User: What is the target?

Expert: It is D,D-heptose 1,7-bisphosphate phosphatase from Eubacteriales, possibly just one domain of it.

User: Here are the sequences.

Target: MNKAVFLDRDGTINVEKNYLYRIDDFEFLPGVLEGLRRFKEAGYLLIIVTNQSGIGRGYYTEKQYKELETWMCDQLEKYGAAIDGIYYCPHLPDAKVEQYRKECNCRKPKKGMFEAAIREYDIDVSESIAIGDNPRDLALCENGVTTGYLVYAKEFQKETLPNIHYIEGGIEQAASEFLEKKEPER

Starting design, a 90-residue minibinder: MSRSERKRRAEEALDRFLEAKEAYEQAKRSGSSSEAEVARLRAEMVRRAERVSEEMEAYEGERSRFHVEPLDDEDDRDQFEKAVLYILRQ

Predicted complex (target, then binder):
């Protein structure tokens, strides 16, 4: 079985730009590249799990989304943080674009995308971690055994389950805290 | 108008939006509010989000493009707020 980091994209990997689809507008958040590289070096699969309602709303197309996705993955690979899998949900019950108008099982906080990744990559969820900037990104952590990090957490929102950690920083801080606890300094 | 004054106006607009967002979210959570009251609160929240978008355009120019029509969706509200906050905290 494999261990994985389940990652939200917007607001966790990249700066939230409100329906971001243009490569020219994409910015990595501080420390993301280093944090993801550390997870890769520690033997974790990197799995992106992202809601992309802009597709269902018609603000950008699936093709435009995939062009940005491909570019982003190329940048991460060059830095030693290659993404192993990506799951995205373009659906909404009231989507403007008819093909995406439906009640799906994949839009977070529903777990369909997480479950698909677990099956595809043979993931041990008890050895795995979820990172996101919104509680819905940590829906898998309701199982009580997957470690969660809510990034850029506001202090007044720090009520938590024992397996969810609220941190003020991002992925780099999550990597430091999680990996240092599992592999003490040599 | 100075850049500092444009930033302050955008921050004030965001604060007013956040107040309306909380009122709307609370009305939805409680389930005790009428459909008409929820609709009124949504409309006010959207009006204030439009003001945020206008002030952000004045502050940062045409780089900021915000969609405010889908803010009845929690995910869209969250990403709107975070995008504005990132710019203002530069």
């Amino acid at each position: 079985m494999n261990k994985a980091v389940f990652l939200d994209r917007d607001g966790t990997i990249n700066v939230e730009k409100n329906y971001l689809y243009r490569i020219d507008d994409f910015e990595f958040l501080p420390g993301v590249l280093e944090g993801l590289r550390r997870f890769k070096e520690a033997g974790y699969l990197l799995i992106i799990v992202t809601n992309q309602s802009g597709i269902g709303r018609g603000y950008y197309t699936e093709k435009q989304y995939k062009e940005l996705e491909t570019w982003m993955c190329d940048q991460l690979e060059k830095y030693g943080a290659a993404i192993d899998g990506i799951y995205y949900c373009p659906h909404l019950p009231d989507a403007k674009v008819e093909q995406y108008r439906k009640e799906c099982n994949c839009r977070k906080p529903k777990k369909g995308m997480f479950e698909a990744a677990i099956r595809e990559y043979d993931i041990d969820v008890s050895e795995s971690i979820a990172i996101g900037d919104n509680p819905r990104d940590l829906a898998l952590c309701e199982n009580g055994v997957t470690t969660g990090y809510l990034v850029y957490a506001k202090e007044f929102q720090k009520e938590t389950l024992p397996n969810i950690h609220y941190i003020e920083g991002g992925i780099e801080q999550a990597a430091s805290e999680f990996l240092e606890k599992k592999e003490p300094e040599r | 108008m100075s850049r500092s004054e444009r930033k302050r106006r955008a921050e004030e607009a965001l604060d007013r939006f956040l107040e309306a967002k909380e009122a709307y979210e609370q009305a939805k959570r409680s389930g005790s509010s009428s459909e008409a009251e929820v609709a009124r609160l949504r409309a006010e929240m959207v009006r204030r989000a439009e003001r945020v978008s206008e002030e952000m355009e004045a502050y940062e120019g045409e780089r900021s493009r915000f969609h405010v029509e889908p803010l009845d969706d929690e995910d869209d509200r969250d990403q709107f707020e975070k995008a504005v906050l990132y710019i203002l905290r530069q």

What is the site like?

Expert: It is polar and mostly made of loops, including the target's Val15 to Tyr19, with Arg57, Arg107 and Arg136 supplying positive charge. The binder meets it with a loop and its acid-rich third helix. Nothing here comes from an assay: all structures and effects on binding are a model's predictions.

User: What happens in the mutant with Glu69Thr, Asp78Val and Lys82Tyr?

Expert: It comes out far behind in the prediction, with no reliable placement on the target. In the starting design, the binder's Asp78 pairs with the target's Arg136 and Lys82 with its Asp133, while Glu69 only grazes its Tyr59. Valine and tyrosine cannot form those salt bridges, a plausible cause, though the mutations are not separated.

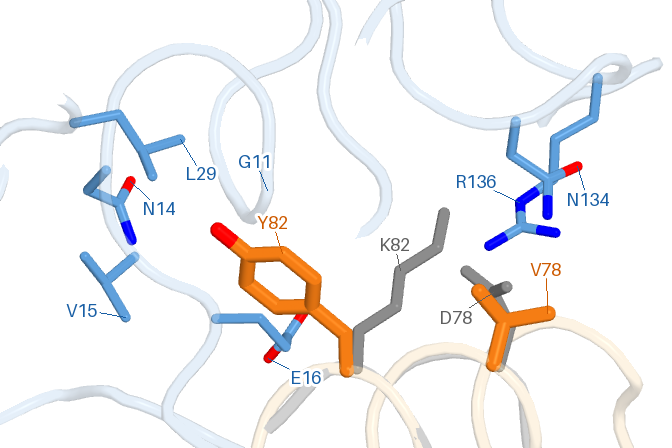
Lys82Tyr and Asp78Val, overlaid on the earlier pose near target Glu16, Asn134 and Arg136, with old side chains gray, new ones orange and target residues blue. The close-ups each come from a single predicted structure, whose polar contacts are dashed; a bond that most other predictions lack is treated as absent in the text.

User: What about His67Gly, Asp76Ser and Lys82Arg?

Expert: Together they are expected to reduce affinity sharply, and the pose becomes uncertain. Glycine removes the loop histidine's ring from the target's Tyr19 and Tyr59. Serine lacks the charge that Asp76, in helix 3, offers the target's Arg57, whereas arginine keeps the charge at 82. No single mutation can be blamed.

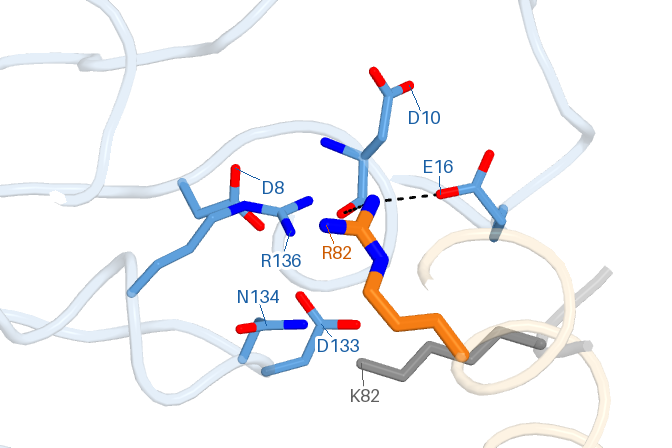
Lys82Arg with target Glu16, Asp133 and Asn134.

User: And Arg65Gly?

Expert: Predicted affinity is about unchanged. This loop arginine only brushes the target's Asn18, and glycine makes no lasting contact. The binder's Glu81 also loses its salt bridge to the target's Lys154, so neither contact seems important.

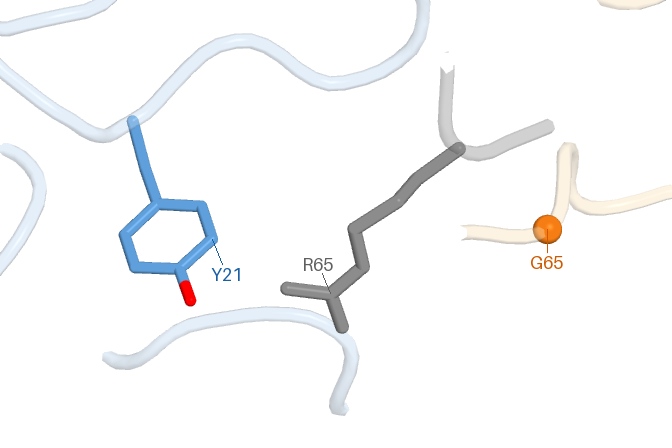
Arg65Gly near target Tyr21.

User: How do Asp76Glu, Gln79Glu and Ala83Ile fare?

Expert: The combination is computed to be strongly unfavorable, and no dependable pose emerges. All are in helix 3. The binder's Gln79 and Ala83 normally lie against the target's Glu16, so a new negative charge and extra bulk there could each hurt, as could lengthening Asp76.

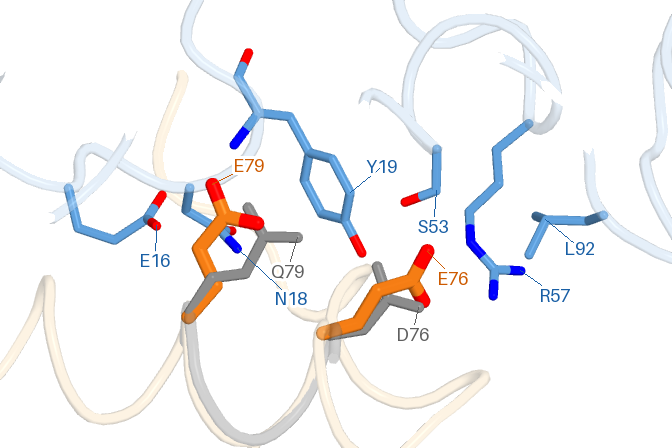
Gln79Glu and Asp76Glu, overlaid on the earlier pose near target Glu16, Tyr19, Ser53 and Arg57.

User: What does Pro70Leu do?

Expert: It puts the design far behind in the prediction. Leucine rests against the target's Arg57 as the loop proline does, but the binder's Asp73 loses its salt bridge to that arginine. A larger hydrophobic side chain apparently offers nothing to compensate.

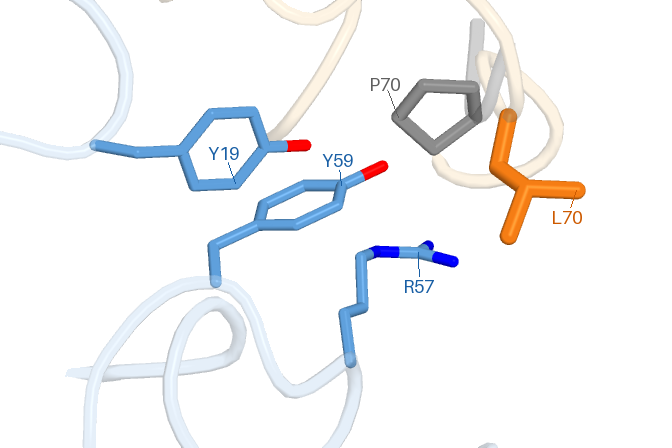
Pro70Leu with target Tyr19, Arg57 and Tyr59.

User: And Pro70Asp?

Expert: This is expected to enhance affinity, and it becomes the baseline. Aspartate stays against the target's Arg57, adding a salt bridge to it and a hydrogen bond to the target's Tyr59. The binder's Asp73 again lets go of Arg57, but this time another acid takes over, which probably explains the contrast with leucine. The binder's Asp78 also no longer sits close to the target's like-charged Asp133.

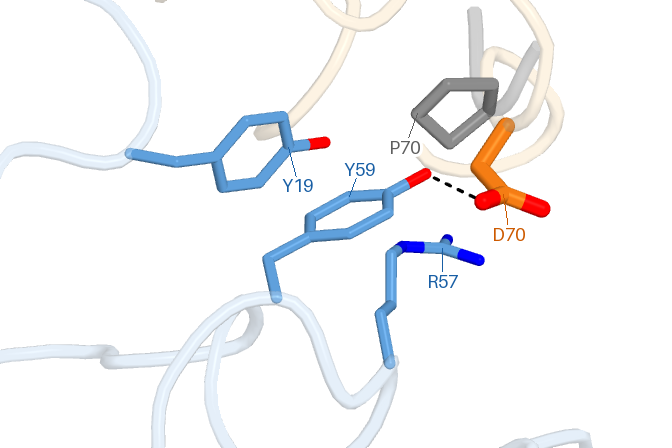
Pro70Asp with target Tyr19, Arg57 and Tyr59.

User: What about Leu85Glu on that baseline?

Expert: It is computed to be unfavorable. The leucine, in helix 3, has no stable contact with the target, and glutamate only just reaches the target's Lys154. The contacts do not explain the setback.

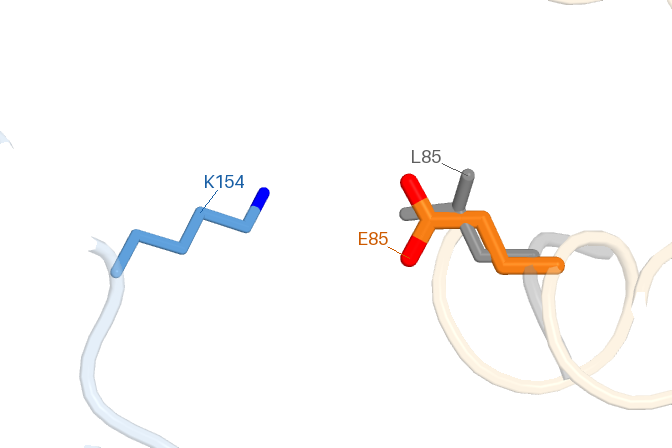
Leu85Glu with target Lys154.

User: How does Asp76Glu do alone?

Expert: A large reduction in affinity is expected. Glutamate keeps the aspartate's hydrogen bonds to the target's Tyr19 and Ser53 and its salt bridge to Arg57. However, the binder's His67 and Gln79 lose backbone-mediated hydrogen bonds to the target's Asn18 and Tyr19, respectively. Accommodating the longer side chain may shift the neighboring interface.

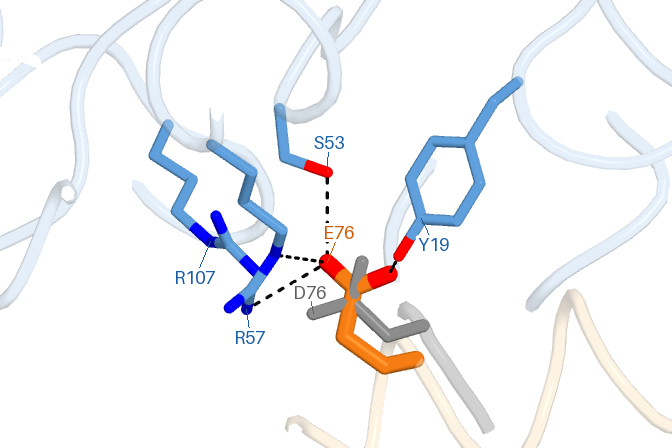
Asp76Glu with target Tyr19, Ser53, Arg57 and Arg107.

User: And Asp73Ser?

Expert: The mutant falls far behind in the prediction and has no trustworthy pose. In the baseline, this loop aspartate forms a salt bridge with the target's Arg107. Neutral serine cannot, which suggests that the pairing helps anchor the binder.

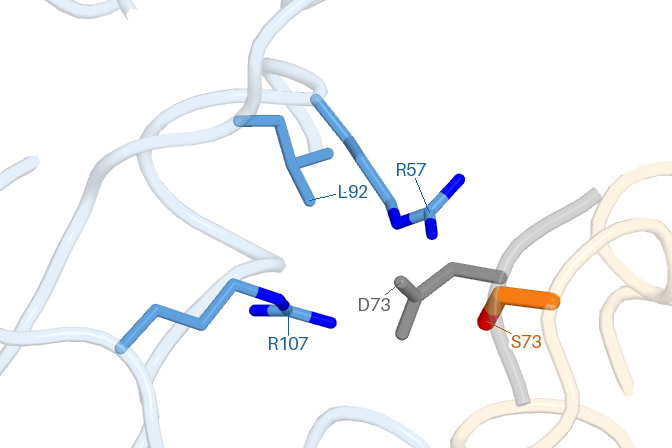
Asp73Ser with target Arg57, Leu92 and Arg107.

User: What does Glu22Arg change?

Expert: It is computed to be roughly neutral, and the baseline stays. The position is in the binder's first helix, where neither side chain has a persistent contact with the target.

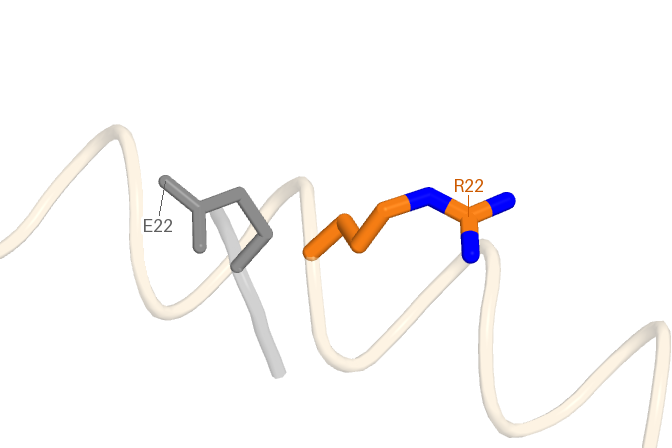
Glu22Arg, with no target residue near enough to draw.

User: What about Ala83His?

Expert: That is computed to be highly unfavorable. The alanine nestles against the target's Glu16, Lys17 and Asn18. Histidine loses touch with Glu16, and the backbone hydrogen bond from the binder's His67 to Asn18 disappears. The ring is probably too bulky for this spot.

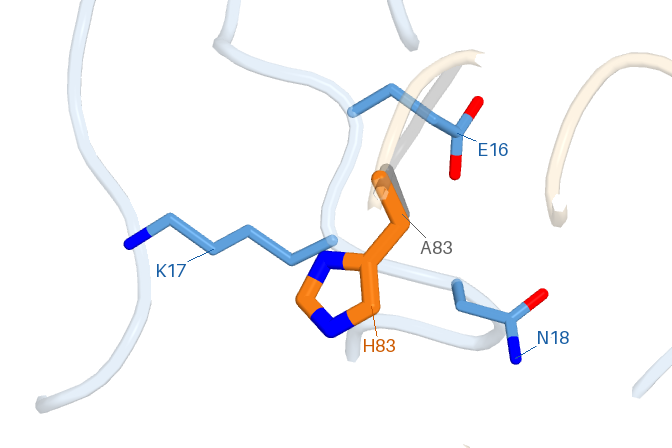
Ala83His with target Glu16, Lys17 and Asn18.

User: How about Glu69Gln, Asp75Ser and Glu81Gln?

Expert: They are expected to reduce affinity greatly, leaving the binder's placement in doubt. Each removes a negative charge. In the baseline, the binder's Glu69 hydrogen-bonds to the target's Tyr59, Glu81 has no regular partner, and Asp75, in helix 3, bridges the target's Arg107 and Arg136. Losing Asp75 is the likeliest cause, but it is not tested alone.

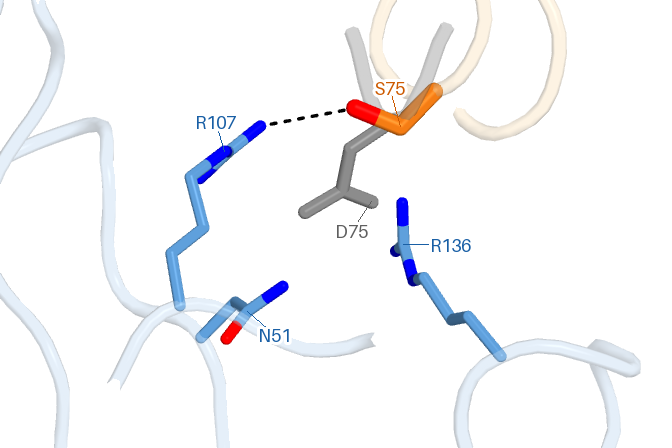
Asp75Ser with target Asn51, Arg107 and Arg136.

User: And Asp76Gly?

Expert: It comes out far behind in the prediction, without a settled pose. Glycine gives up the aspartate's bonds to the target's Tyr19, Ser53 and Arg57. Its flexibility may also weaken helix 3, so the result need not mean that an acid is required.

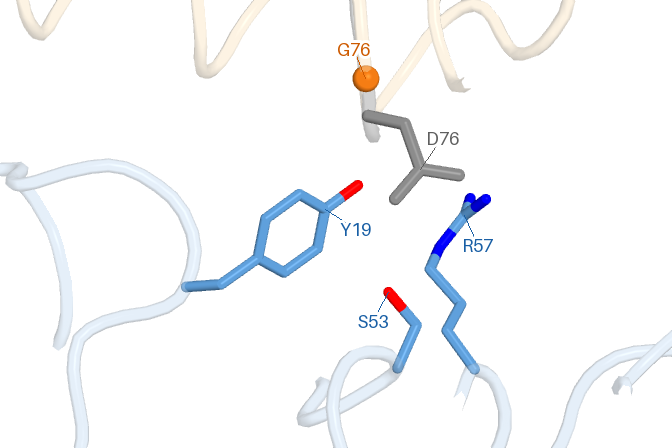
Asp76Gly with target Tyr19, Ser53 and Arg57.

User: What happens with Arg65Leu, Val68Ala and Lys82Arg?

Expert: They come out about level in the prediction, and the baseline stays. Arginine at 82 preserves lysine's salt bridge and hydrogen bond to the target's Asp133. In the binder's loop, Leu65 gains a backbone hydrogen bond to the target's Asn18 as Phe66 and His67 lose their contacts with it, while position 68 stays unengaged. The gains and losses may simply cancel.

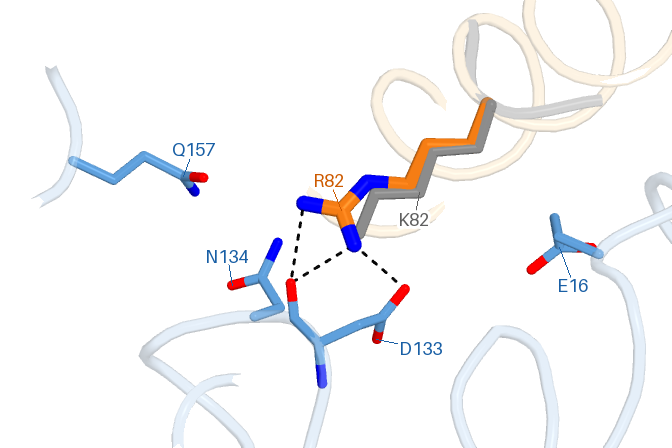
Lys82Arg with target Glu16, Asp133 and Asn134.

User: What about Gln26Arg, Asp75Glu and Asp76Ala?

Expert: This mutant comes out ahead in the prediction and becomes the baseline. Position 26, in helix 1, has no lasting target contact either way. Glu75 keeps the salt bridge to the target's Arg107 and gains a hydrogen bond to its Asn51, while touching Arg136 without a salt bridge. Ala76 only skims the target's Tyr19 and Arg57, but the binder's Asp73 regains its pairing with Arg57.

So the acid at 76 is dispensable in this setting. Alanine favors a helix more than glycine does and is smaller than glutamate, and neighboring acids may cover for it. Still, no mutation here can be credited individually.

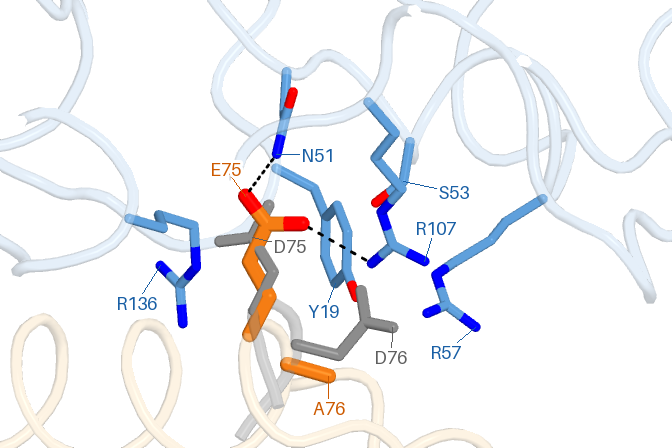
Asp75Glu and Asp76Ala with target Tyr19, Asn51, Arg57, Arg107 and Arg136.

User: And Glu60Ser, Lys82Arg and Leu85Glu?

Expert: The set is expected to reduce affinity. Position 60, in helix 2, stays clear of the target. The binder's Arg82 keeps the salt bridge to the target's Asp133 but loses the hydrogen bond to its backbone, and Glu85 pairs with the target's Lys154. Leu85Glu is unfavorable alone too, so it may contribute despite that new pairing.

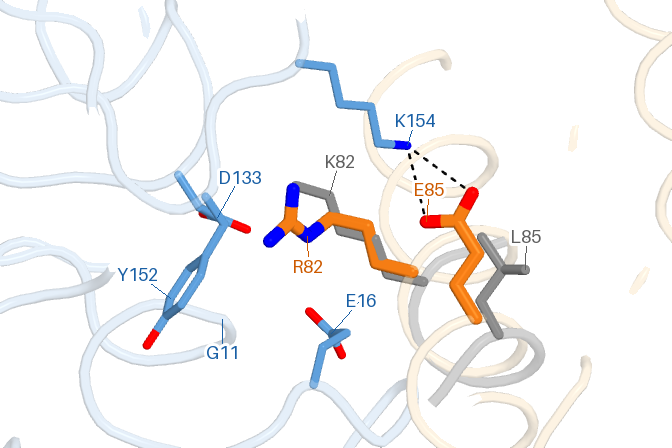
Lys82Arg and Leu85Glu with target Glu16, Asp133 and Lys154.

User: Which design is best overall?

Expert: The one carrying Gln26Arg, Pro70Asp, Asp75Glu and Asp76Ala. It comes out far ahead of the start in the prediction, with a confidently modelled interface.

Final design: MSRSERKRRAEEALDRFLEAKEAYERAKRSGSSSEAEVARLRAEMVRRAERVSEEMEAYEGERSRFHVEDLDDEEARDQFEKAVLYILRQ

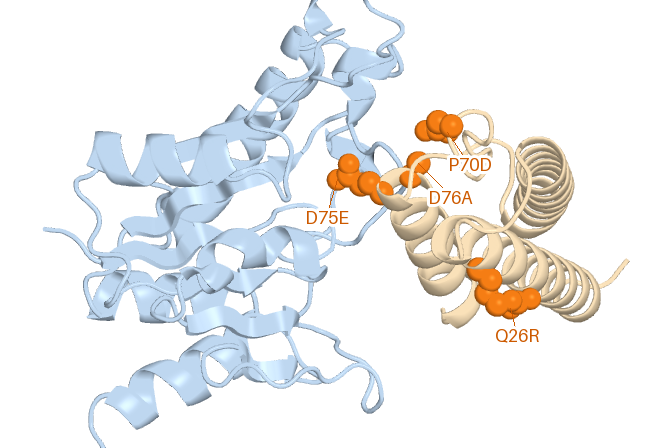
The whole final complex, with the target pale blue, the binder pale orange and side chains that differ from the start as orange spheres.

User: What does this target want from a binder?

Expert: The predictions favor acids facing its arginines: binder Asp70 at Arg57, Asp73 at Arg57 and Arg107, Glu75 at Arg107 and Asn51, and Asp78 at Arg136 and Asn134. Binder position 82 suits a positive side chain facing the target's Asp133, with no evident advantage for arginine over lysine.

Along the target's Val15 to Tyr19 loop, the favored design keeps Phe66, His67, Gln79, Tyr86 and a small Ala83, although only the last is probed alone. Position 76 takes aspartate, or alanine in the company of Glu75 and Arg26.

The predictions argue against leucine at 70, serine at 73, glycine or glutamate at 76, bulk at 83 and glutamate at 85. They also caution against stripping several interface charges at once.